A tryptophan on a strand, with a methionine and several tyrosines nearby, marked the site on the target, a DUF1036 domain-containing protein from Actinomycetes. The binder was a nanobody of 112 residues. All structures and effects described here came from computational modelling and scoring of the interface, not from experiment.

Target sequence: MQLHFRNNYGPRIWVSIMYYDPGCSAYGSPWATRGWWTIDYGGQAYVLNTNNRYAYFYAEAANGAVWAGQYGPIYVPQNAFNLCQNIGQTGARIVGLREVYIPSDVHTVNLT

Starting nanobody: EVQLVESGGGLVQAGGSLRLSCVASGIDIRYLLMAWYRQPPGNERDWVATIFGHSIHYADSVKGRFTVSRDNAKNTLYLQMNSLEPEDTATYYCWDQLHNIWGQGTLVTVSS

Numbering runs sequentially along each chain and follows no antibody scheme. At the start, the binder's Leu33, Phe52, Ser55 and His57 surrounded the target's Trp31. Binder Tyr31 lay along the target's Gln70 to Gly72 loop, and framework residues Tyr37 and Trp47 met the stretch from target Ser25 to Pro30. Each trial changed the best design so far, called the parent.

## Trial 1

L32Q with H54L was predicted to be severely damaging. Binder Leu32 in CDR1 had only grazed target Gly72 and Pro73, whereas His54 in CDR2 had rested on target Tyr54 and hydrogen-bonded to Glu99. Leucine could not make that side-chain bond, a plausible cost, but the variant had no reliable placement and the two changes were not separated.

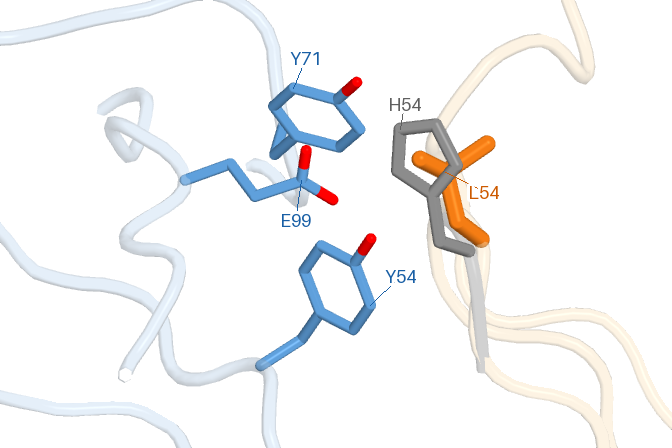
H54L laid onto the parent's pose, with the old side chain gray, the new one orange and target Tyr54, Tyr71 and Glu99 blue. These views use one predicted model apiece and draw its polar contacts as dashes; the discussion ignores those that don't recur across predictions.

## Trial 2

Y31W, F52Y and S55D together were computed to be highly unfavorable, and no dependable complex emerged. In the parent, binder Phe52 of CDR2 had sat among target Met18, Trp31, Tyr56, Tyr71 and Gly72, while binder Ser55 touched target Trp31 and hydrogen-bonded to Asn52. A hydroxyl and a charge introduced around this largely nonpolar patch may have been hard to accommodate, although neither could be separated from the larger ring at binder position 31.

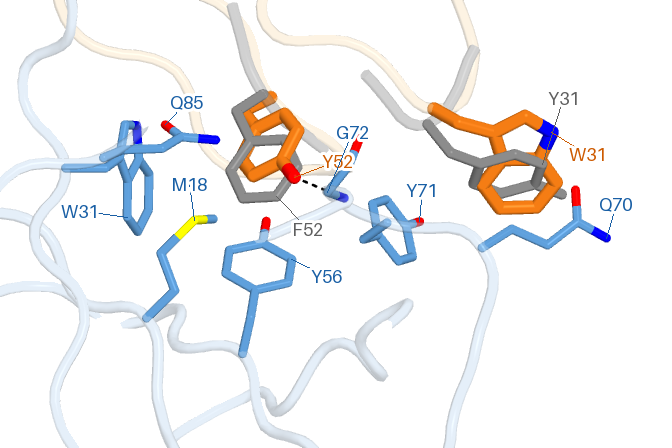
F52Y and Y31W with target Met18, Trp31, Tyr56, Gln70 and Tyr71.

## Trial 3

The variant carrying Y31M and L33F was expected to be a much weaker binder. Methionine gave up the ring and hydroxyl with which binder Tyr31 had met target Gln70 and Tyr71. Binder Leu33, also in CDR1, had fitted against target Met18, Ser29 and Trp31, where a rigid phenyl ring may have been too large. The pose was too uncertain to test either idea.

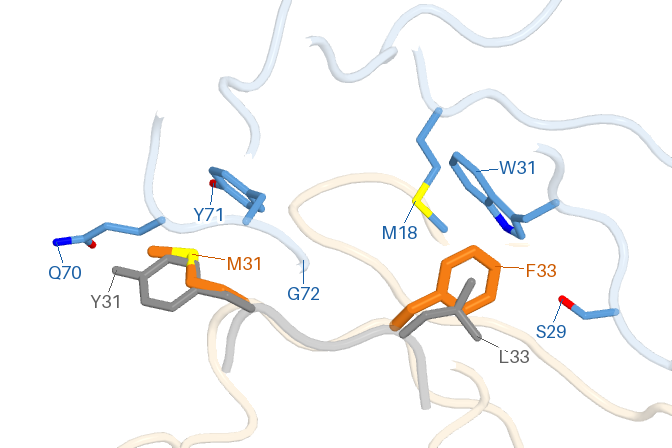
Y31M and L33F near target Met18, Ser29, Trp31, Gln70 and Tyr71.

## Trial 4

Y31I, F52R and L98V were predicted to impair binding greatly, leaving no credible pose. Isoleucine removed the binder's ring beside target Tyr71, and valine shortened the CDR3 residue that had touched target Pro73. The most drastic change chemically was arginine for binder Phe52, which put a positive charge where a neutral ring had nestled among methionine and aromatic side chains.

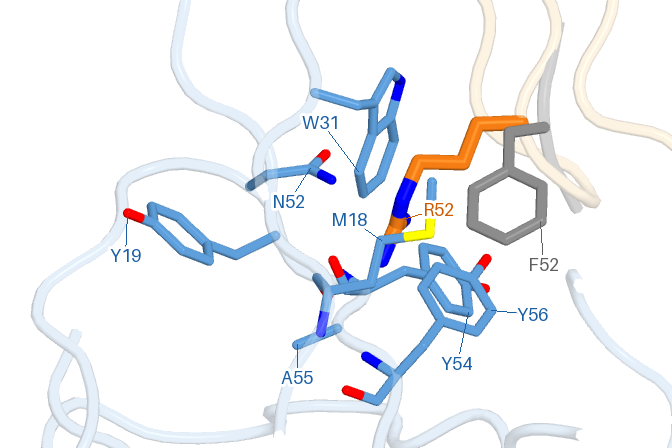
F52R laid onto the parent's pose, with target Met18, Trp31, Tyr54 and Tyr56.

## Trial 5

The CDR2 combination G53Y, S55T and H57E was far inferior by the score and could not be placed with confidence. Binder Gly53 had skirted target Tyr56, Tyr71 and Glu99, perhaps leaving little room for a tyrosine. Threonine added a branch beside target Trp31, and glutamate replaced the histidine ring that had lain on target Tyr20 and Trp31. Any of these could have contributed.

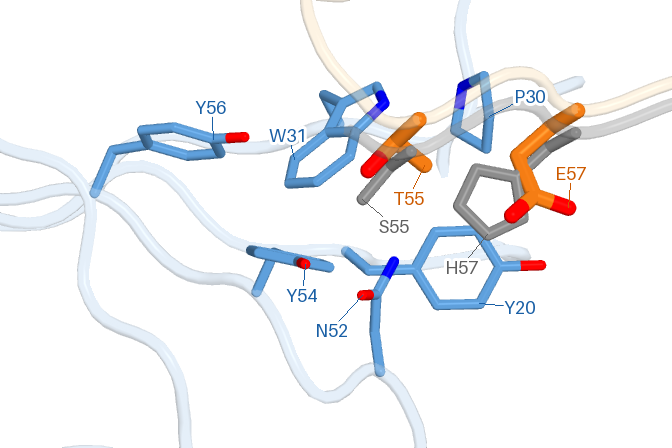
H57E and S55T beside target Tyr20, Trp31 and Asn52.

## Trial 6

T50I with G53S was computed to be strongly unfavorable, with no trustworthy pose. Binder Thr50 in CDR2 had lain against target Pro30, and isoleucine traded its hydroxyl for nonpolar bulk. Both variants lacking binder Gly53 had now fared poorly, which suggested a need for glycine's small size or backbone freedom, although other changes accompanied it each time.

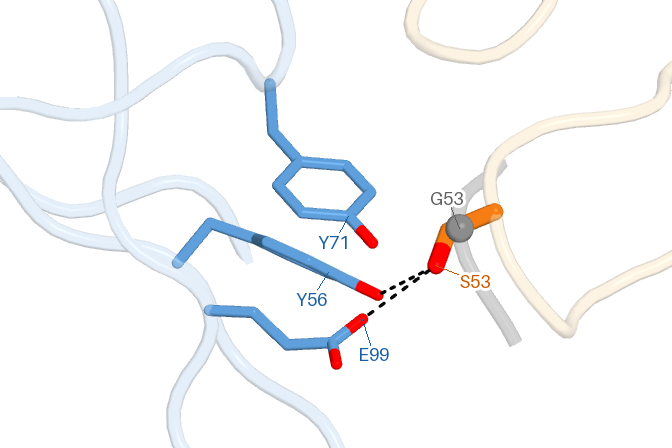
G53S near target Tyr56, Tyr71 and Glu99.

## Trial 7

Y31L with L32V was predicted to be tolerated, scoring about level with the parent, which was retained. Binder Leu31 lost tyrosine's hydrogen bond to target Gln70 but still rested on Gln70 and Tyr71 and kept the main-chain bond to Gly72. Binder Val32 only brushed target Gly72, and Trp95 in CDR3 picked up target Gly28. The tyrosine's side-chain bond therefore appeared dispensable.

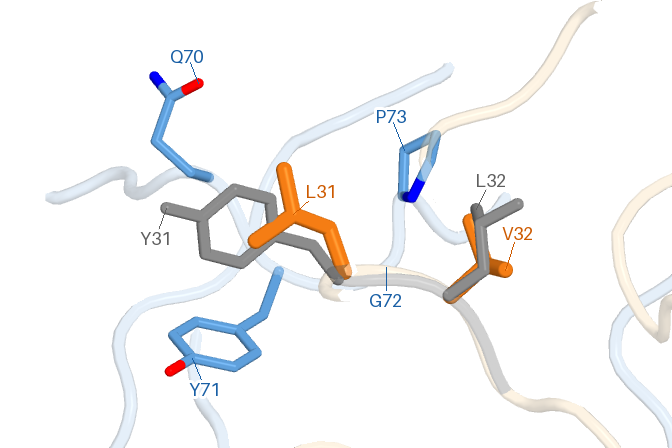
Y31L and L32V along target Gln70, Tyr71, Gly72 and Pro73.

## Trial 8

Y31W, L32V and Q97F were predicted to improve binding, and this variant became the parent. Binder Gln97 in CDR3 had scarcely reached the target, but Phe97 lay against target Ser29, Gln85 and Asn86. Binder Trp31 preserved the packing on target Gln70 and Tyr71 and the backbone bond to Gly72, while Val32 stayed peripheral. Elsewhere, binder Phe52 gained a backbone hydrogen bond to target Tyr56, and Trp95 again met Gly28. The surface covered by Phe97 was a plausible source of the gain, but no variant isolated it.

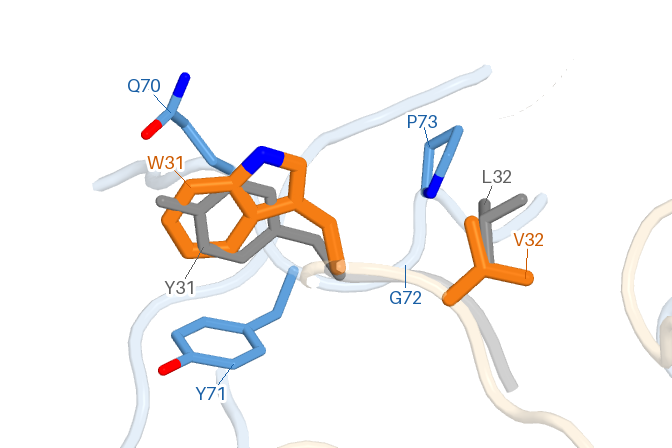
Y31W and L32V beside target Gln70, Tyr71, Gly72 and Pro73.

## Trial 9

W31P with F52Y was expected to give a far weaker binder, and the model found no convincing pose. Proline lacks an amide hydrogen and constrains the chain, so it may have disturbed the main-chain pairing of binder position 31 with target Gly72. Tyrosine again added a hydroxyl to the binder's ring among target Met18, Trp31 and Tyr56.

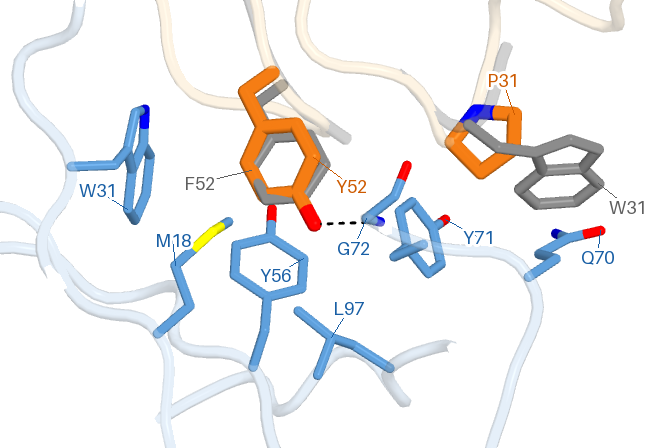
F52Y and W31P with target Met18, Trp31, Tyr56, Tyr71 and Gly72.

## Trial 10

L98F alone was predicted to be advantageous and was carried forward. Binder Leu98 had reached only target Pro73, while the phenyl ring extended to Ile74, Tyr75 and Ile94 as well. The larger side chain apparently covered a hydrophobic patch that leucine had left exposed.

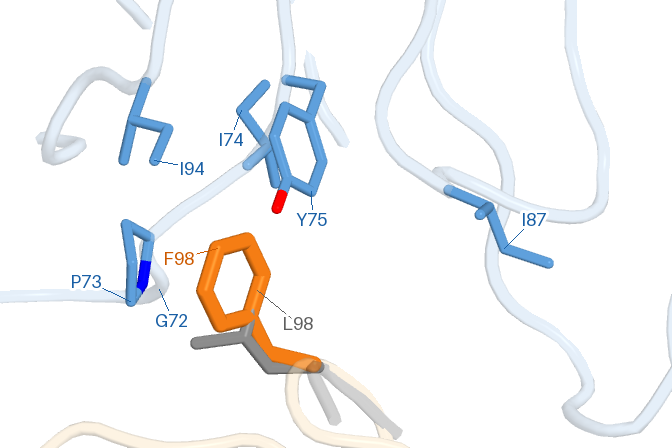
L98F against target Pro73, Ile74, Tyr75 and Ile94.

## Trial 11

S55A with H57N was superior by the score and became the next parent. Binder Ala55 stayed on target Trp31 but lost serine's hydrogen bond to Asn52. Binder Asn57 took over that partner while keeping histidine's contact with target Tyr20. In addition, binder Thr50 formed a hydrogen bond to target Trp31, Leu33 regained contact with Met18, and Trp47 reached Tyr20. The smaller pair may have let the binder seat more closely, with the credit belonging to the two changes jointly.

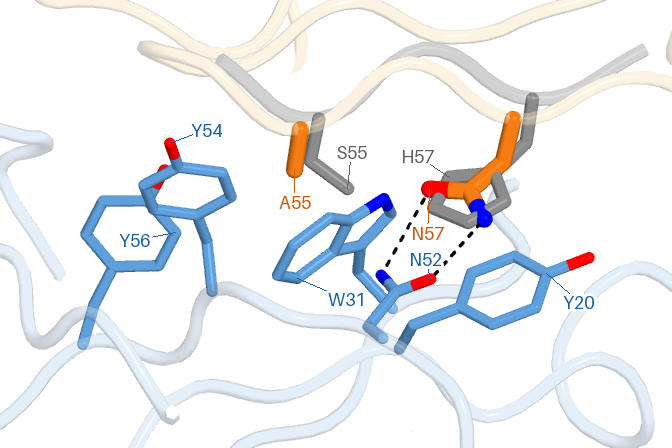
S55A and H57N near target Tyr20, Trp31 and Asn52.

## Trial 12

F52Y by itself was predicted to be very damaging. Binder Tyr52 kept the phenylalanine's contacts and even added a hydrogen bond to the backbone of target Gly72, but binder Thr50 lost its bond to target Trp31. The contacts hardly explained so large a drop; burying the hydroxyl may have cost more than its new bond returned. This change could also have accounted for much of the decline in trials 2 and 9.

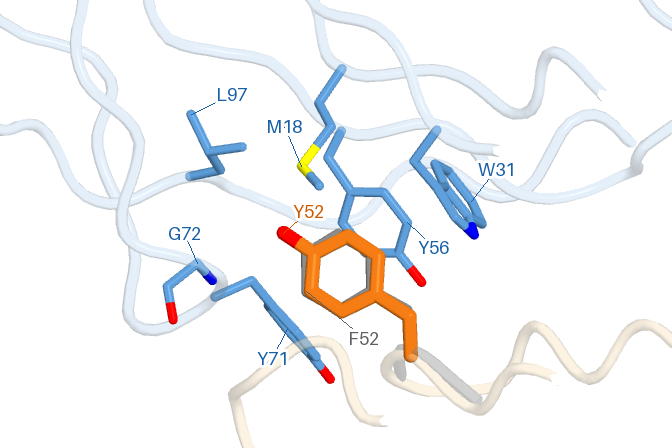
F52Y among target Met18, Trp31, Tyr56, Tyr71 and Gly72.

## Trial 13

F97Y was computed to be neutral, so the parent kept phenylalanine. Either ring at this binder position lay against target Met18, Ser29 and Asn86. This partly polar setting seemed to have room for a hydroxyl but gave it no hydrogen bond.

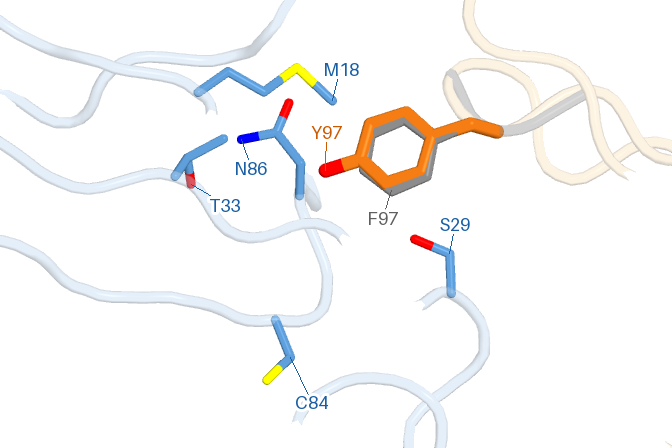
F97Y beside target Met18, Ser29 and Asn86.

## Trial 14

L33F with N57Y was predicted to impair binding severely, and no reliable pose remained. Binder Leu33 had fitted against target Met18 and Trp31, and Asn57 had touched target Tyr20 and bonded to Asn52. Both replacements were bulkier and may have crowded the site. Phenylalanine at binder position 33 had now appeared in two poor variants, though never alone.

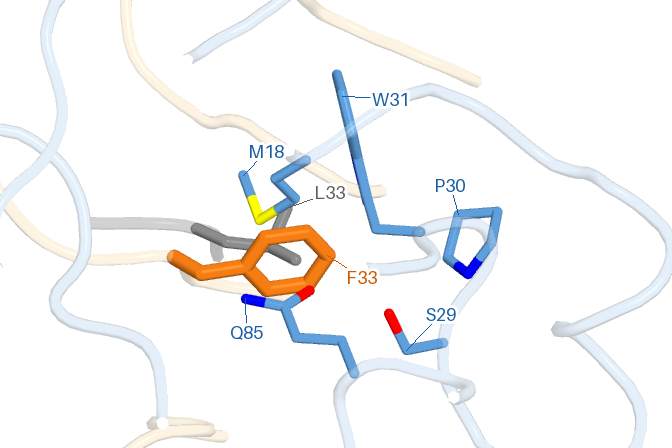
L33F near target Met18, Ser29, Pro30 and Trp31.

## Trial 15

F98T was inferior by the score. Binder Thr98 held on to target Pro73 but no longer reached Ile74, Tyr75 or Ile94. Binder Trp47 also lost target Ser25, and Trp95 lost Gly28. Like trial 10, this pointed to a patch that rewarded a large nonpolar side chain.

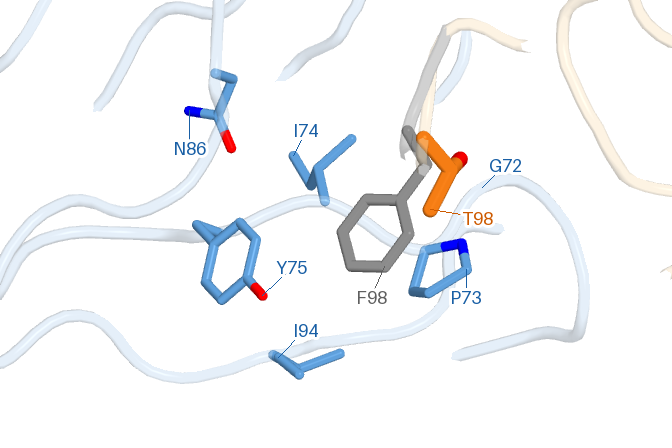
F98T with target Pro73, Ile74, Tyr75 and Ile94.

## Trial 16

F52P was computed to be extremely unfavorable, and the binder could not be confidently placed. Proline removed the ring that had spanned target Met18, Trp31, Tyr56 and Tyr71. It also restricted a backbone that had hydrogen-bonded to target Tyr56, so both packing and loop shape probably suffered.

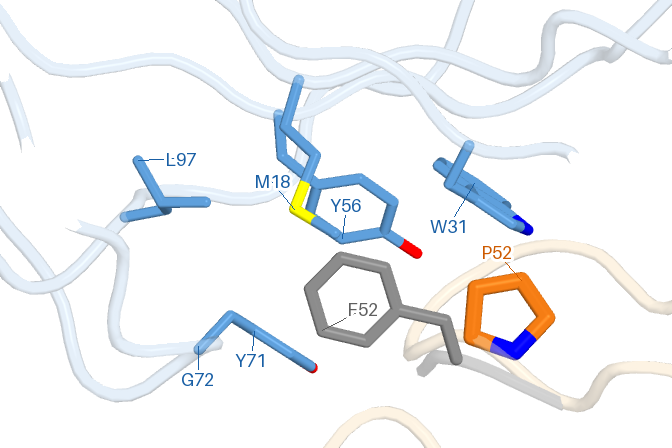
F52P laid onto the parent's pose, with target Met18, Trp31, Tyr56 and Tyr71.

## Trial 17

The A55P variant was expected to be a much weaker binder. Binder Pro55 kept alanine's contact with target Trp31 and added Tyr54, but binder Leu33 lost target Met18, and Trp47 lost Tyr20 and Ser25. The rigid residue may have reshaped CDR2 and shifted the binder, gaining locally at the expense of the wider interface.

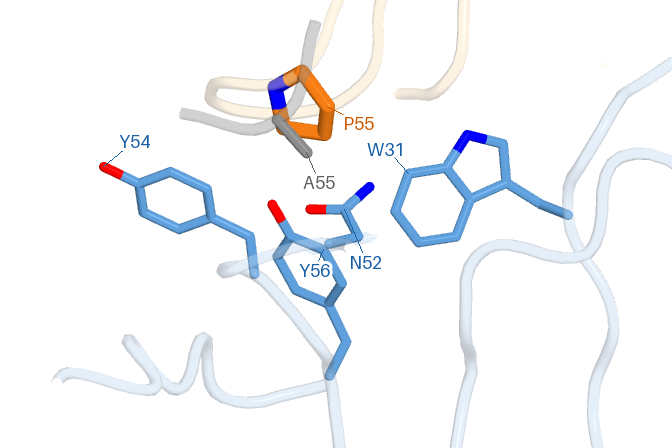
A55P beside target Trp31, Asn52 and Tyr54.

## Trial 18

A55G with F98L was predicted to be highly damaging. Binder Gly55 made no lasting contact where alanine had touched target Trp31, and Leu98 met target Pro73 and Tyr75 but missed Ile74 and Ile94. The supporting links gained in trial 11 by binder Leu33, Trp47 and Thr50 also disappeared. Reversing L98F probably explained part of the drop, and losing alanine's methyl group may have added to it.

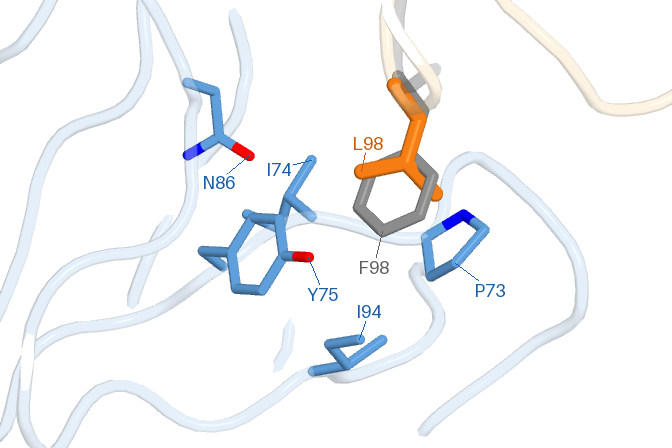
F98L against target Pro73, Ile74, Tyr75 and Ile94.

## What the target wanted

The best design was that of trial 11, carrying Y31W, L32V, S55A, H57N, Q97F and L98F. It was far superior to the start by the score, and its interface was predicted with confidence.

Final nanobody: EVQLVESGGGLVQAGGSLRLSCVASGIDIRWVLMAWYRQPPGNERDWVATIFGHAINYADSVKGRFTVSRDNAKNTLYLQMNSLEPEDTATYYCWDFFHNIWGQGTLVTVSS

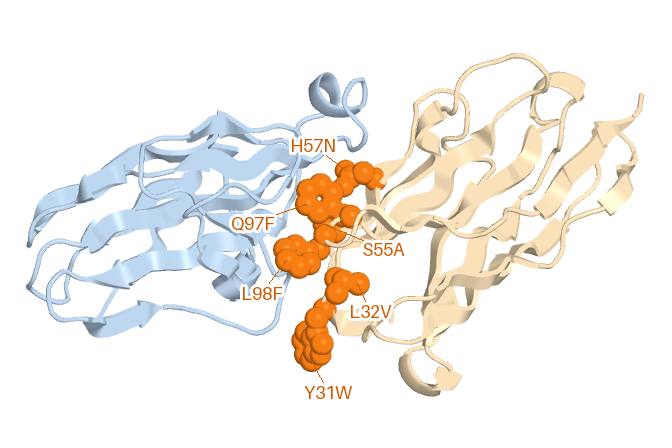
The whole final complex, with the target pale blue, the binder pale orange and the side chains that differ from the start as orange spheres.

The predictions favored a close, mostly nonpolar fit around target Trp31 and Met18, with phenylalanine at binder position 52, leucine at 33 and alanine at 55. Hydrogen bonds bordered this core, from binder Thr50, His54 and Asn57 to target Trp31, Glu99 and Asn52 respectively. The framework's Tyr37 and Trp47 held the target's Ser25 to Pro30 stretch, but were never varied.

In CDR3, the predictions favored phenylalanine at 98 over the target's Pro73, Ile74, Tyr75 and Ile94, and accepted phenylalanine or tyrosine at 97. Binder position 31 accommodated tyrosine, leucine or tryptophan, each preserving the backbone bond to target Gly72.

The clearest things to avoid were tyrosine or proline at binder position 52, proline at 55 and a smaller side chain at 98. Extra bulk at 33 or 57, charge near target Trp31, and replacement of binder Gly53 or His54 also looked unfavorable, though only in combination with other changes.